A nanobody against 1,4-dihydroxy-2-naphthoyl-CoA hydrolase

The starting design was a 118-residue nanobody that sat with all three CDR loops against its target, the 1,4-dihydroxy-2-naphthoyl-CoA hydrolase of Trichodesmium erythraeum. Every structure here, and every gain, loss or tie, was computed rather than measured.

Target: MSFYYRRIVHFQDTDAAGVVYFVNVLAICHEAYEASLAAFDINLKVFFSNQEIAIPIIHANVDFRRPMFCGDELTIELMPKTWGDDEFEISYQVFLKEVGKKWAARASTKHVCIHPQSKSRQKLSDEIRRWLLSFQTF

Starting design: EVQLVESGGGVVQPGGSLRLSCAASGFTIEYYYMAWYRQAAGIERELIASIDSGDITKYVDSVKGRFTISRDNSENTMYLQMNSLRAEDTGLYYCARSRGVSGRYPYWGQGTLVTVSS

Computed backbone of the complex, before any changes:
């Protein structure tokens, strides 16, 4: 099952050629990640400032298929997948509203759970495990 | 405080139509899994229609083609358009919101009664 996030391409997302700049695709996908957490009743201010748990991204990739211009309506499909008890991967597909089901861009990010001070790996919190579980059929 | 307030129930003849509304406050419905359940007397609540953050709708077979779930994000309100009503559609209709992308963690409204009788 997937989470869907909608947003409009803004001027500040675009580069000198008038298309979405490549790093901003990941920033847009991260907006979808944040929205998905918020729709699970996770307080983002508390989540991202937690002194005992951090979930940094250790890998990201992006594939580009079509340019996206200021004013375009985007739909971002987000689907996470668990990799053991201390990490997960998120897959993203970015669609232009007026173009069928063909993606304009896609990305993935790999997330690991650590202690912020020691940087040691630790298990995902119950809250994040429940968020991940919510994407599975029951 | 999260609140869901259903309205639009009432008495209607077989073959008639009703439109149910679910006004939400305390959260924005756009990104939640939203659903309608119904409960006939002596029976557990059953999921009848759902709409996810992508506006993908699903229906149980008994209401397909007759009922339409929709939402208006600007009004923070979900609807159930019920057409071709039958006696077996009589019951208490609940809206629900669930955390995440499925019906896994529901929060319920108070319900609105629909009676289909001649």
């Amino acid at each position: 099952m997937s989470f869907y996030y909608r947003r409009i391409v803004h001027f500040q997302d675009t580069d000198a050629a008038g298309v979405v700049y490549f790093v901003n695709v990941l920033a847009i996908c991260h907006e979808a990640y944040e929205a998905s957490l918020a729709a699970f009743d996770i307080n983002l201010k508390v989540f991202f400032s937690n002194q005992e748990i951090a979930i940094p991204i250790i890998h990201a990739n992006v594939d580009f298929r079509r340019p996206m211009f200021c004013g375009d309506e985007l739909t971002i499909e987000l689907m996470p997948k668990t990799w053991g008890d201390d990490e997960f991967e998120i897959s993203y597909q970015v669609f232009l509203k007026e173009v069928g089901k063909k993606w304009a861009a896609r990305a993935s990010t790999k997330h690991v759970c650590i202690h912020p001070q020691s940087k040691s790996r630790q298990k995902l919190s119950d809250e994040i495990r429940r968020w991940l579980l919510s994407f599975q059929t029951f | 405080e999260v609140q869901l307030v259903e309205s639009g129930g009432g008495v209607v003849q077989p073959g008639g139509s009703l439109r149910l509304s679910c006004a939400a406050s305390g959260f924005t419905i756009e990104y939640y899994y939203m659903a309608w359940y119904r409960q006939a007397a002596g029976i557990e609540r059953e999921l009848i229609a759902s709409i996810d953050s992508g506006d993908i709708t699903k229906y149980v077979d008994s209401v397909k083609g007759r009922f339409t779930i929709s939402r208006d994000n600007s009004e923070n309100t979900m609807y159930l358009q019920m057409n071709s009503l039958r006696a077996e559609d009589t019951g208490l209709y609940y809206c629900a919101r669930s955390r995440g992308v499925s019906g896994r963690y529901p929060y319920w409204g108070q319900g609105t009664l629909v009676t289909v009788s001649s």

Numbering runs sequentially along each chain, not by an antibody scheme, and residues are the binder's unless marked as the target's. Y31, S53 and I56 lay along the target's N-terminal strand, where E30 formed a salt bridge with target R6. Y32, R97, R99 and G100 met the end of a helix around target A39, F40 and D41. V101, S102 and R104 reached the patch where the target's chain ends came together.

Trial 1. Y32K+G103L changed CDR1 and CDR3. Y32 had rested on target A39 and hydrogen-bonded to target D41 and the target A38 backbone, while G103 only grazed target F138. Of the two designs, the better predicted binder was the starting one. K32 formed a salt bridge with target D41 and L103 found no lasting partner. Despite some new contacts elsewhere, the bridge from E30 to target R6 and the contact of I56 with target Y4 disappeared. Those losses may have mattered, but neither substitution could be blamed alone.

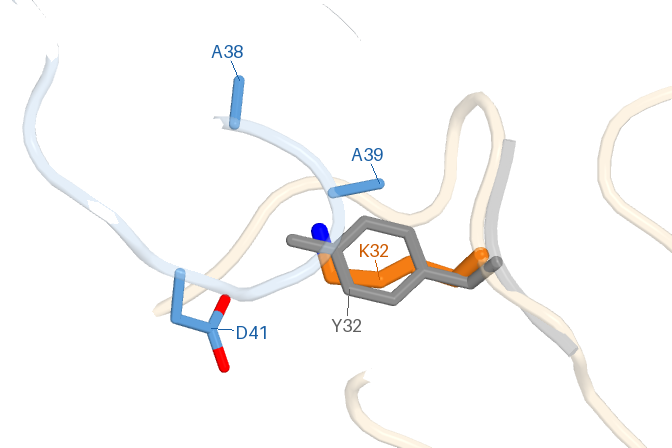
Y32K beside target A38, A39 and D41, with the old side chain gray, the new one orange and target residues blue. Here and below, any dashes link polar atoms that lie close in one sampled model; the text counts only contacts that most of the models share.

Trial 2. G100M replaced a CDR3 glycine whose backbone had hydrogen-bonded to that of target A39. The variant was predicted to be a far worse binder than the current lead. It could not be placed reliably on the target, so its contacts were unknown. Such a close backbone approach may need glycine's small size or unusual flexibility.

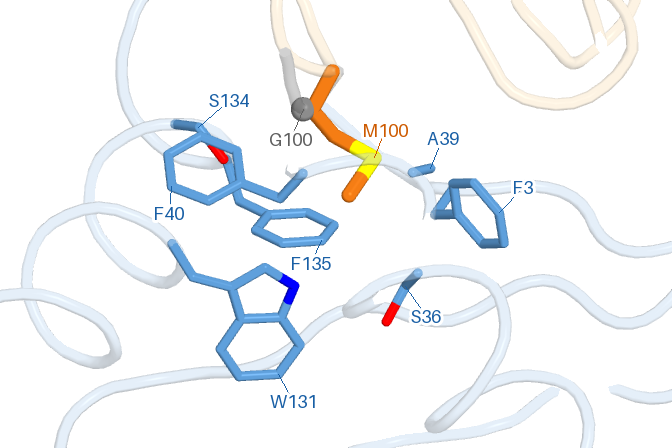
G100M among target F3, A39, F40, W131 and F135.

Trial 3. S53T added a methyl group in CDR2, where S53 had nestled against target F3 and Y4, hydrogen-bonding to the latter's backbone and, through its own backbone, to target R6. With threonine, modelled binding dropped steeply. No trustworthy arrangement of the complex emerged. Since the hydroxyl was retained, I suspect the branched side chain was too bulky so near the strand.

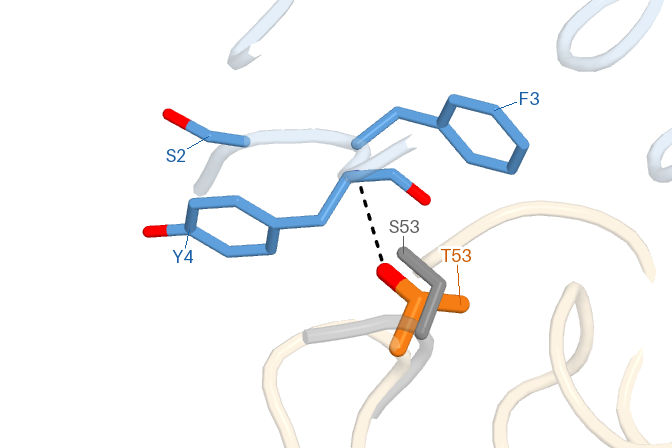
S53T beside target S2, F3 and Y4.

Trial 4. D52N+V101P+G103P spanned CDR2 and CDR3. D52 and G103 had just brushed target Y4 and F138 respectively, while V101 lay against target M1, S2, F3 and F135. As I read the prediction, this was a non-event for binding, and the current lead stayed. N52 settled against target Y4, P101 exchanged target F3 for target S134, and P103 met target M1 and F138. D55 also gained a salt bridge with target R6. The loop apparently tolerated prolines, though the added contacts brought no net benefit.

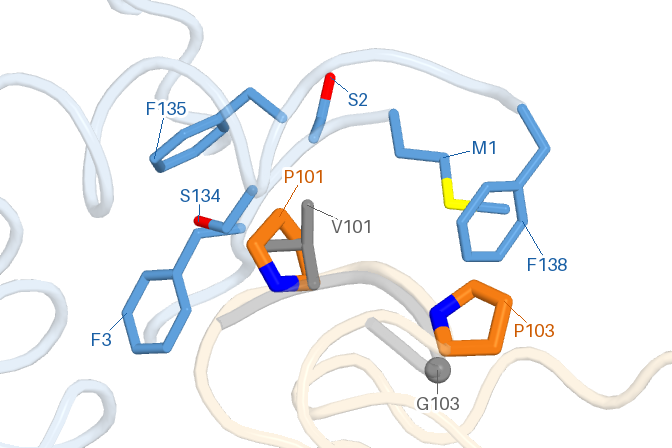
V101P+G103P with target M1, S2, F3, S134, F135 and F138.

Trial 5. G100N put a small polar side chain on the glycine that had bonded to the target A39 backbone. The variant was predicted to bind far less strongly than the current lead. Its position on the target was uncertain. Asparagine often adopts glycine-like backbone angles, yet it fared like methionine, suggesting that room was the constraint.

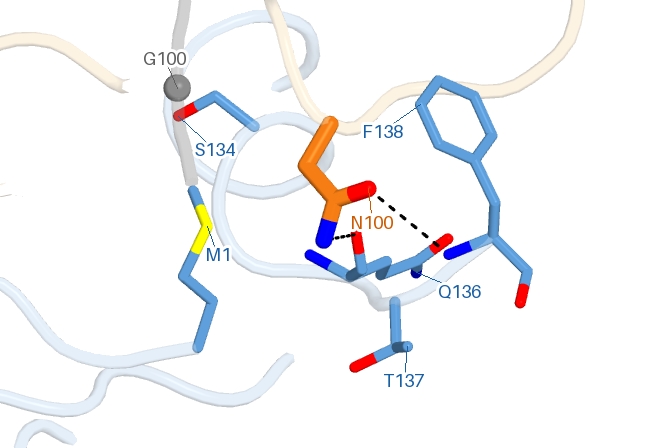
G100N with target M1, S134, Q136, T137 and F138, the old binder overlaid on the new pose.

Trial 6. I56W+R99L enlarged a CDR2 residue that had touched target Y4 and removed a CDR3 arginine lying against target F40 and D41, near the like-charged target R130. With these substitutions, computed affinity fell sharply. There was no dependable structure to inspect. Tryptophan may have crowded the strand, or leucine may have suited the acidic target D41 poorly.

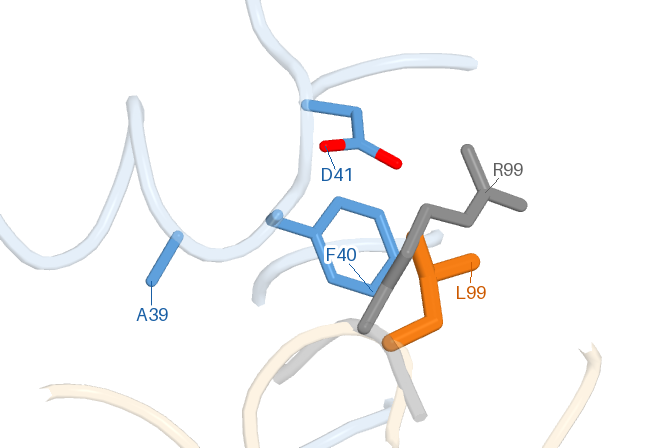
R99L beside target A39, F40 and D41.

Trial 7. D52L+G100F placed hydrophobic side chains where D52 had skimmed target Y4 and G100 had bonded to target A39. Between this variant and the current lead, the better predicted binder was the current lead, by a wide margin. The binding mode was unresolved. Given the earlier substitutions at G100, losing glycine was a plausible cause, and leucine's own effect remained unknown.

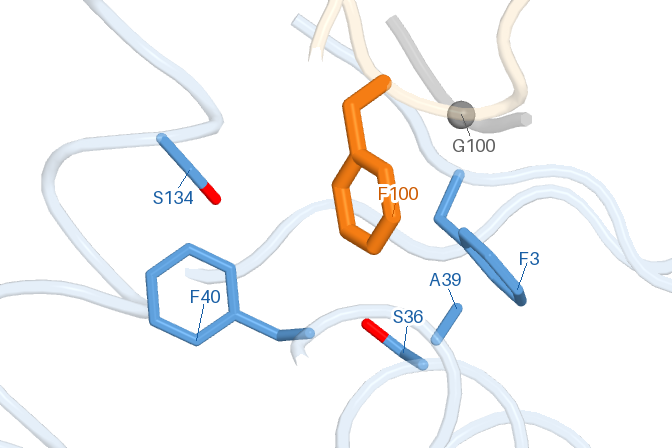
G100F with target F3, S36, A39, F40 and S134, the old binder overlaid on the new pose.

Trial 8. Y32K+V101P replaced the tyrosine beside target A38, A39 and D41 and the valine against the target's N-terminus and target F135. The variant was a slightly better predicted binder, and it became the current lead. K32 kept only the contact with target A39, while P101 lay against target M1, S2, S134 and F135. D55 took over from E30 in pairing with target R6, and R97 gained a hydrogen bond to the target A39 backbone. Proline may have steadied CDR3, although neither substitution was tested alone.

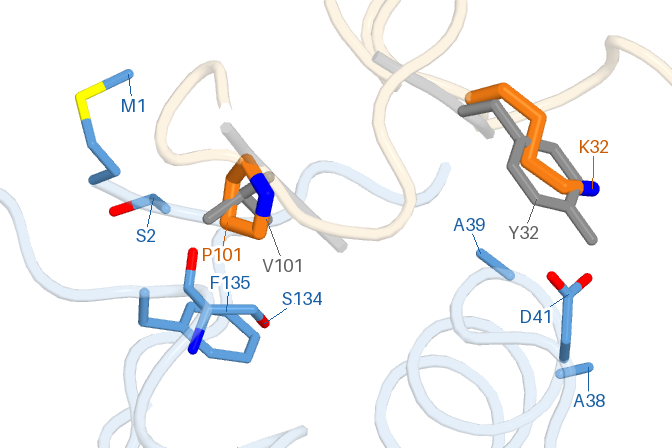
Y32K+V101P with target M1, S2, A38, A39, D41, S134 and F135.

Trial 9. R99V+S102W+R104Y reworked CDR3. R99 had engaged target F40 and formed a salt bridge with target D41, S102 had hydrogen-bonded to the backbone of target S134 and Q136, and R104 had leaned on target L133 and F138. Modelled binding dropped a long way. No convincing placement was found. Trading these polar side chains for branched or aromatic ones probably cost important hydrogen bonds, but their shares could not be separated.

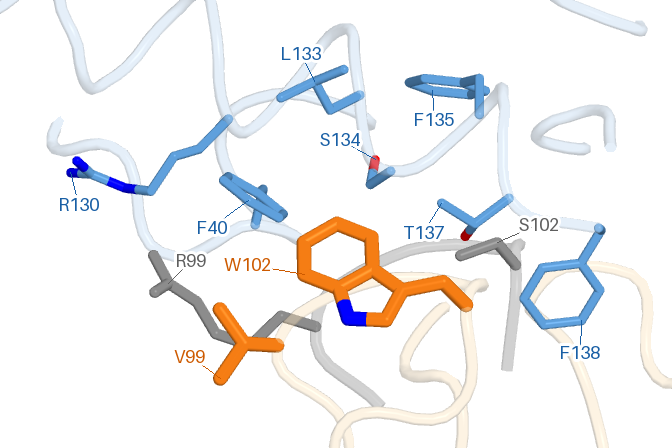
R99V+S102W with target F40, R130, L133, S134, F135 and F138.

Trial 10. D52M lengthened and neutralized a residue that by now rested on target Y4. The way I see it, this was a plain loss for predicted binding. M52 still touched that ring, and G54 gained hydrogen bonds to the strand, but D55 lost its salt bridge with target R6 and R97 its bond to target A39. The longer side chain may have nudged the binder away from those partners.

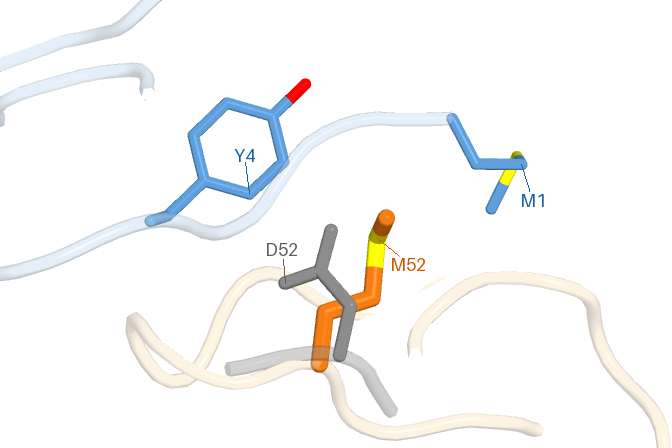
D52M beside target M1 and Y4.

Trial 11. R97H+R99L+P101V replaced both arginines paired with target D41, along with the proline against target M1, S2, S134 and F135. This variant was expected to bind much more weakly than the current lead. Its modelled position was too doubtful to yield contacts. Valine had been tolerated in the starting design, so I suspect the loss of the arginines, which had also bonded to the backbone of target A39 and F40.

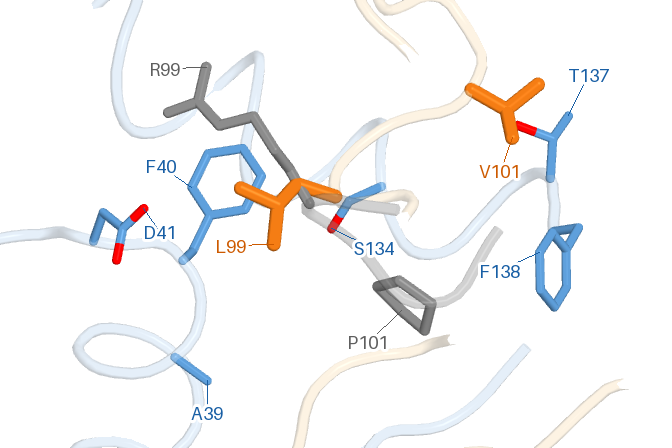
R99L+P101V with target A39, F40, D41, S134, T137 and F138, the old binder overlaid on the new pose.

Trial 12. S98A+G103P+Y105F altered CDR3 residues that had no persistent contact with the target in the current lead. With these substitutions, predicted affinity climbed, and all were carried forward. The new residues had no steady partners either, so contacts did not explain the gain. A stiffer or better-packed loop was one possibility, with no single substitution to credit.

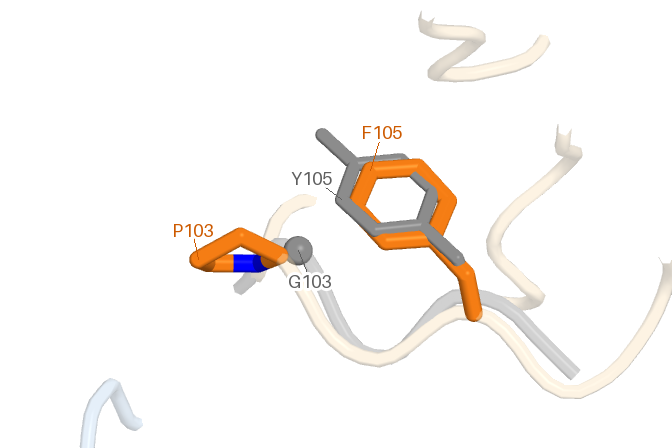
G103P+Y105F, with no target residue near enough to draw.

Trial 13. D52N, this time alone, turned the carboxylate against target Y4 into an amide. Of the two, the variant was the better predicted binder, and it became the current lead. N52 touched the same tyrosine, so the contacts offered no explanation. Shedding charge may have eased burial, while staying small and polar avoided methionine's drawbacks. The tie in trial 4 suggested that any benefit depended on the accompanying residues.

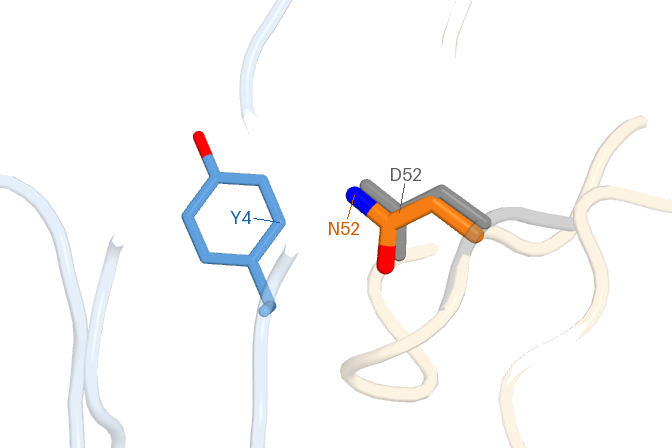
D52N beside target Y4.

Trial 14. Y33T removed a CDR1 ring that had no regular partner on the target. The variant was predicted to be about as good a binder as the current lead and was not kept. T33 likewise stayed clear of the target, while R97 lost its bond to target A39 and R99 its hold on target F40. Both the ring and those particular contacts seemed dispensable here.

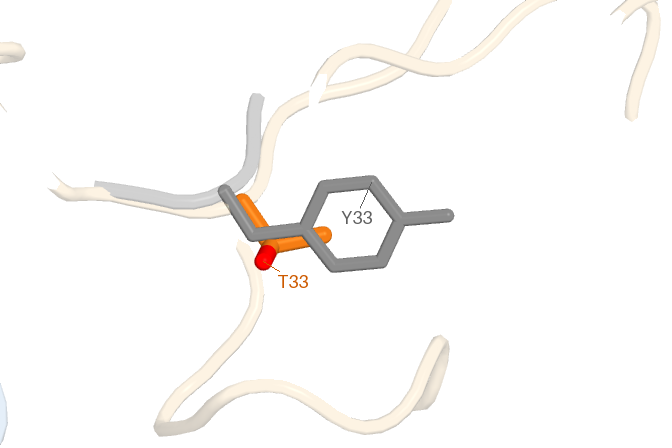
Y33T, with no target residue within drawing range.

Trial 15. I56V+G100F+P101L trimmed the isoleucine against target Y4 and V99, enlarged the glycine grazing target F40 and S134, and replaced the proline on target S134 and F135. Modelled binding fell heavily. The binder shifted, with F100 contacting target F3, A39, F40, W131, S134 and F135, and L101 reaching the target's N-terminus. Meanwhile V56 and N52 came away from target Y4, and Y31 and R97 lost hydrogen bonds to the target backbone. Accommodating the ring may have displaced the rest of the interface, though the other substitutions could have contributed.

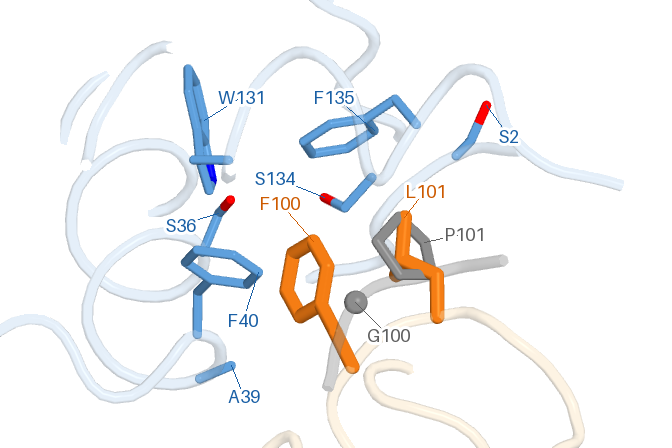
G100F+P101L with target S2, S36, A39, F40, W131, S134 and F135.

The best design overall came from trial 13. It carried Y32K+D52N+S98A+V101P+G103P+Y105F and was predicted to bind far better than the start, with a confidently modelled interface.

Final design: EVQLVESGGGVVQPGGSLRLSCAASGFTIEYKYMAWYRQAAGIERELIASINSGDITKYVDSVKGRFTISRDNSENTMYLQMNSLRAEDTGLYYCARARGPSPRFPYWGQGTLVTVSS

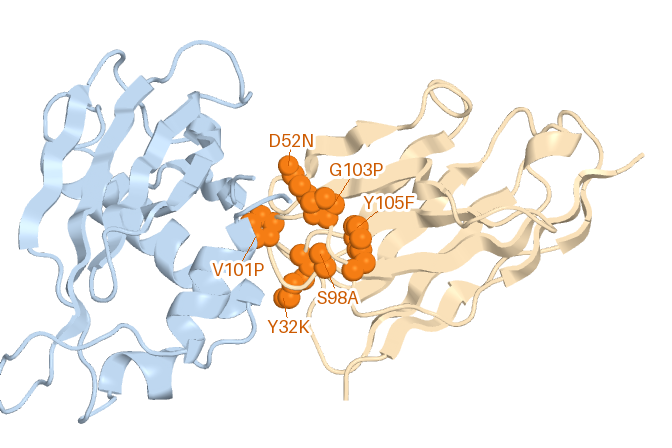
The whole final complex, with the target pale blue, the binder pale orange and side chains that differ from the start as orange spheres.

So what did this target want? Along its N-terminal strand, the predictions favored serine at binder position 53 and a compact, neutral amide at 52, accompanied by aromatic Y31, aliphatic I56 and acidic D55 facing target R6. At the helix end, they favored glycine at 100 and keeping R97 and R99 near target D41, although the arginines were only changed in combinations. Near the target's C-terminus, the preferred design had P101 against target S134 and F135, with S102 and R104 hydrogen-bonding to the target backbone. K32 with P101, and A98 with P103 and F105, were supported only as groups. Above all, the predictions argued against extra bulk at 52, 53 or 100 and against stripping CDR3 of its polar contacts with the target.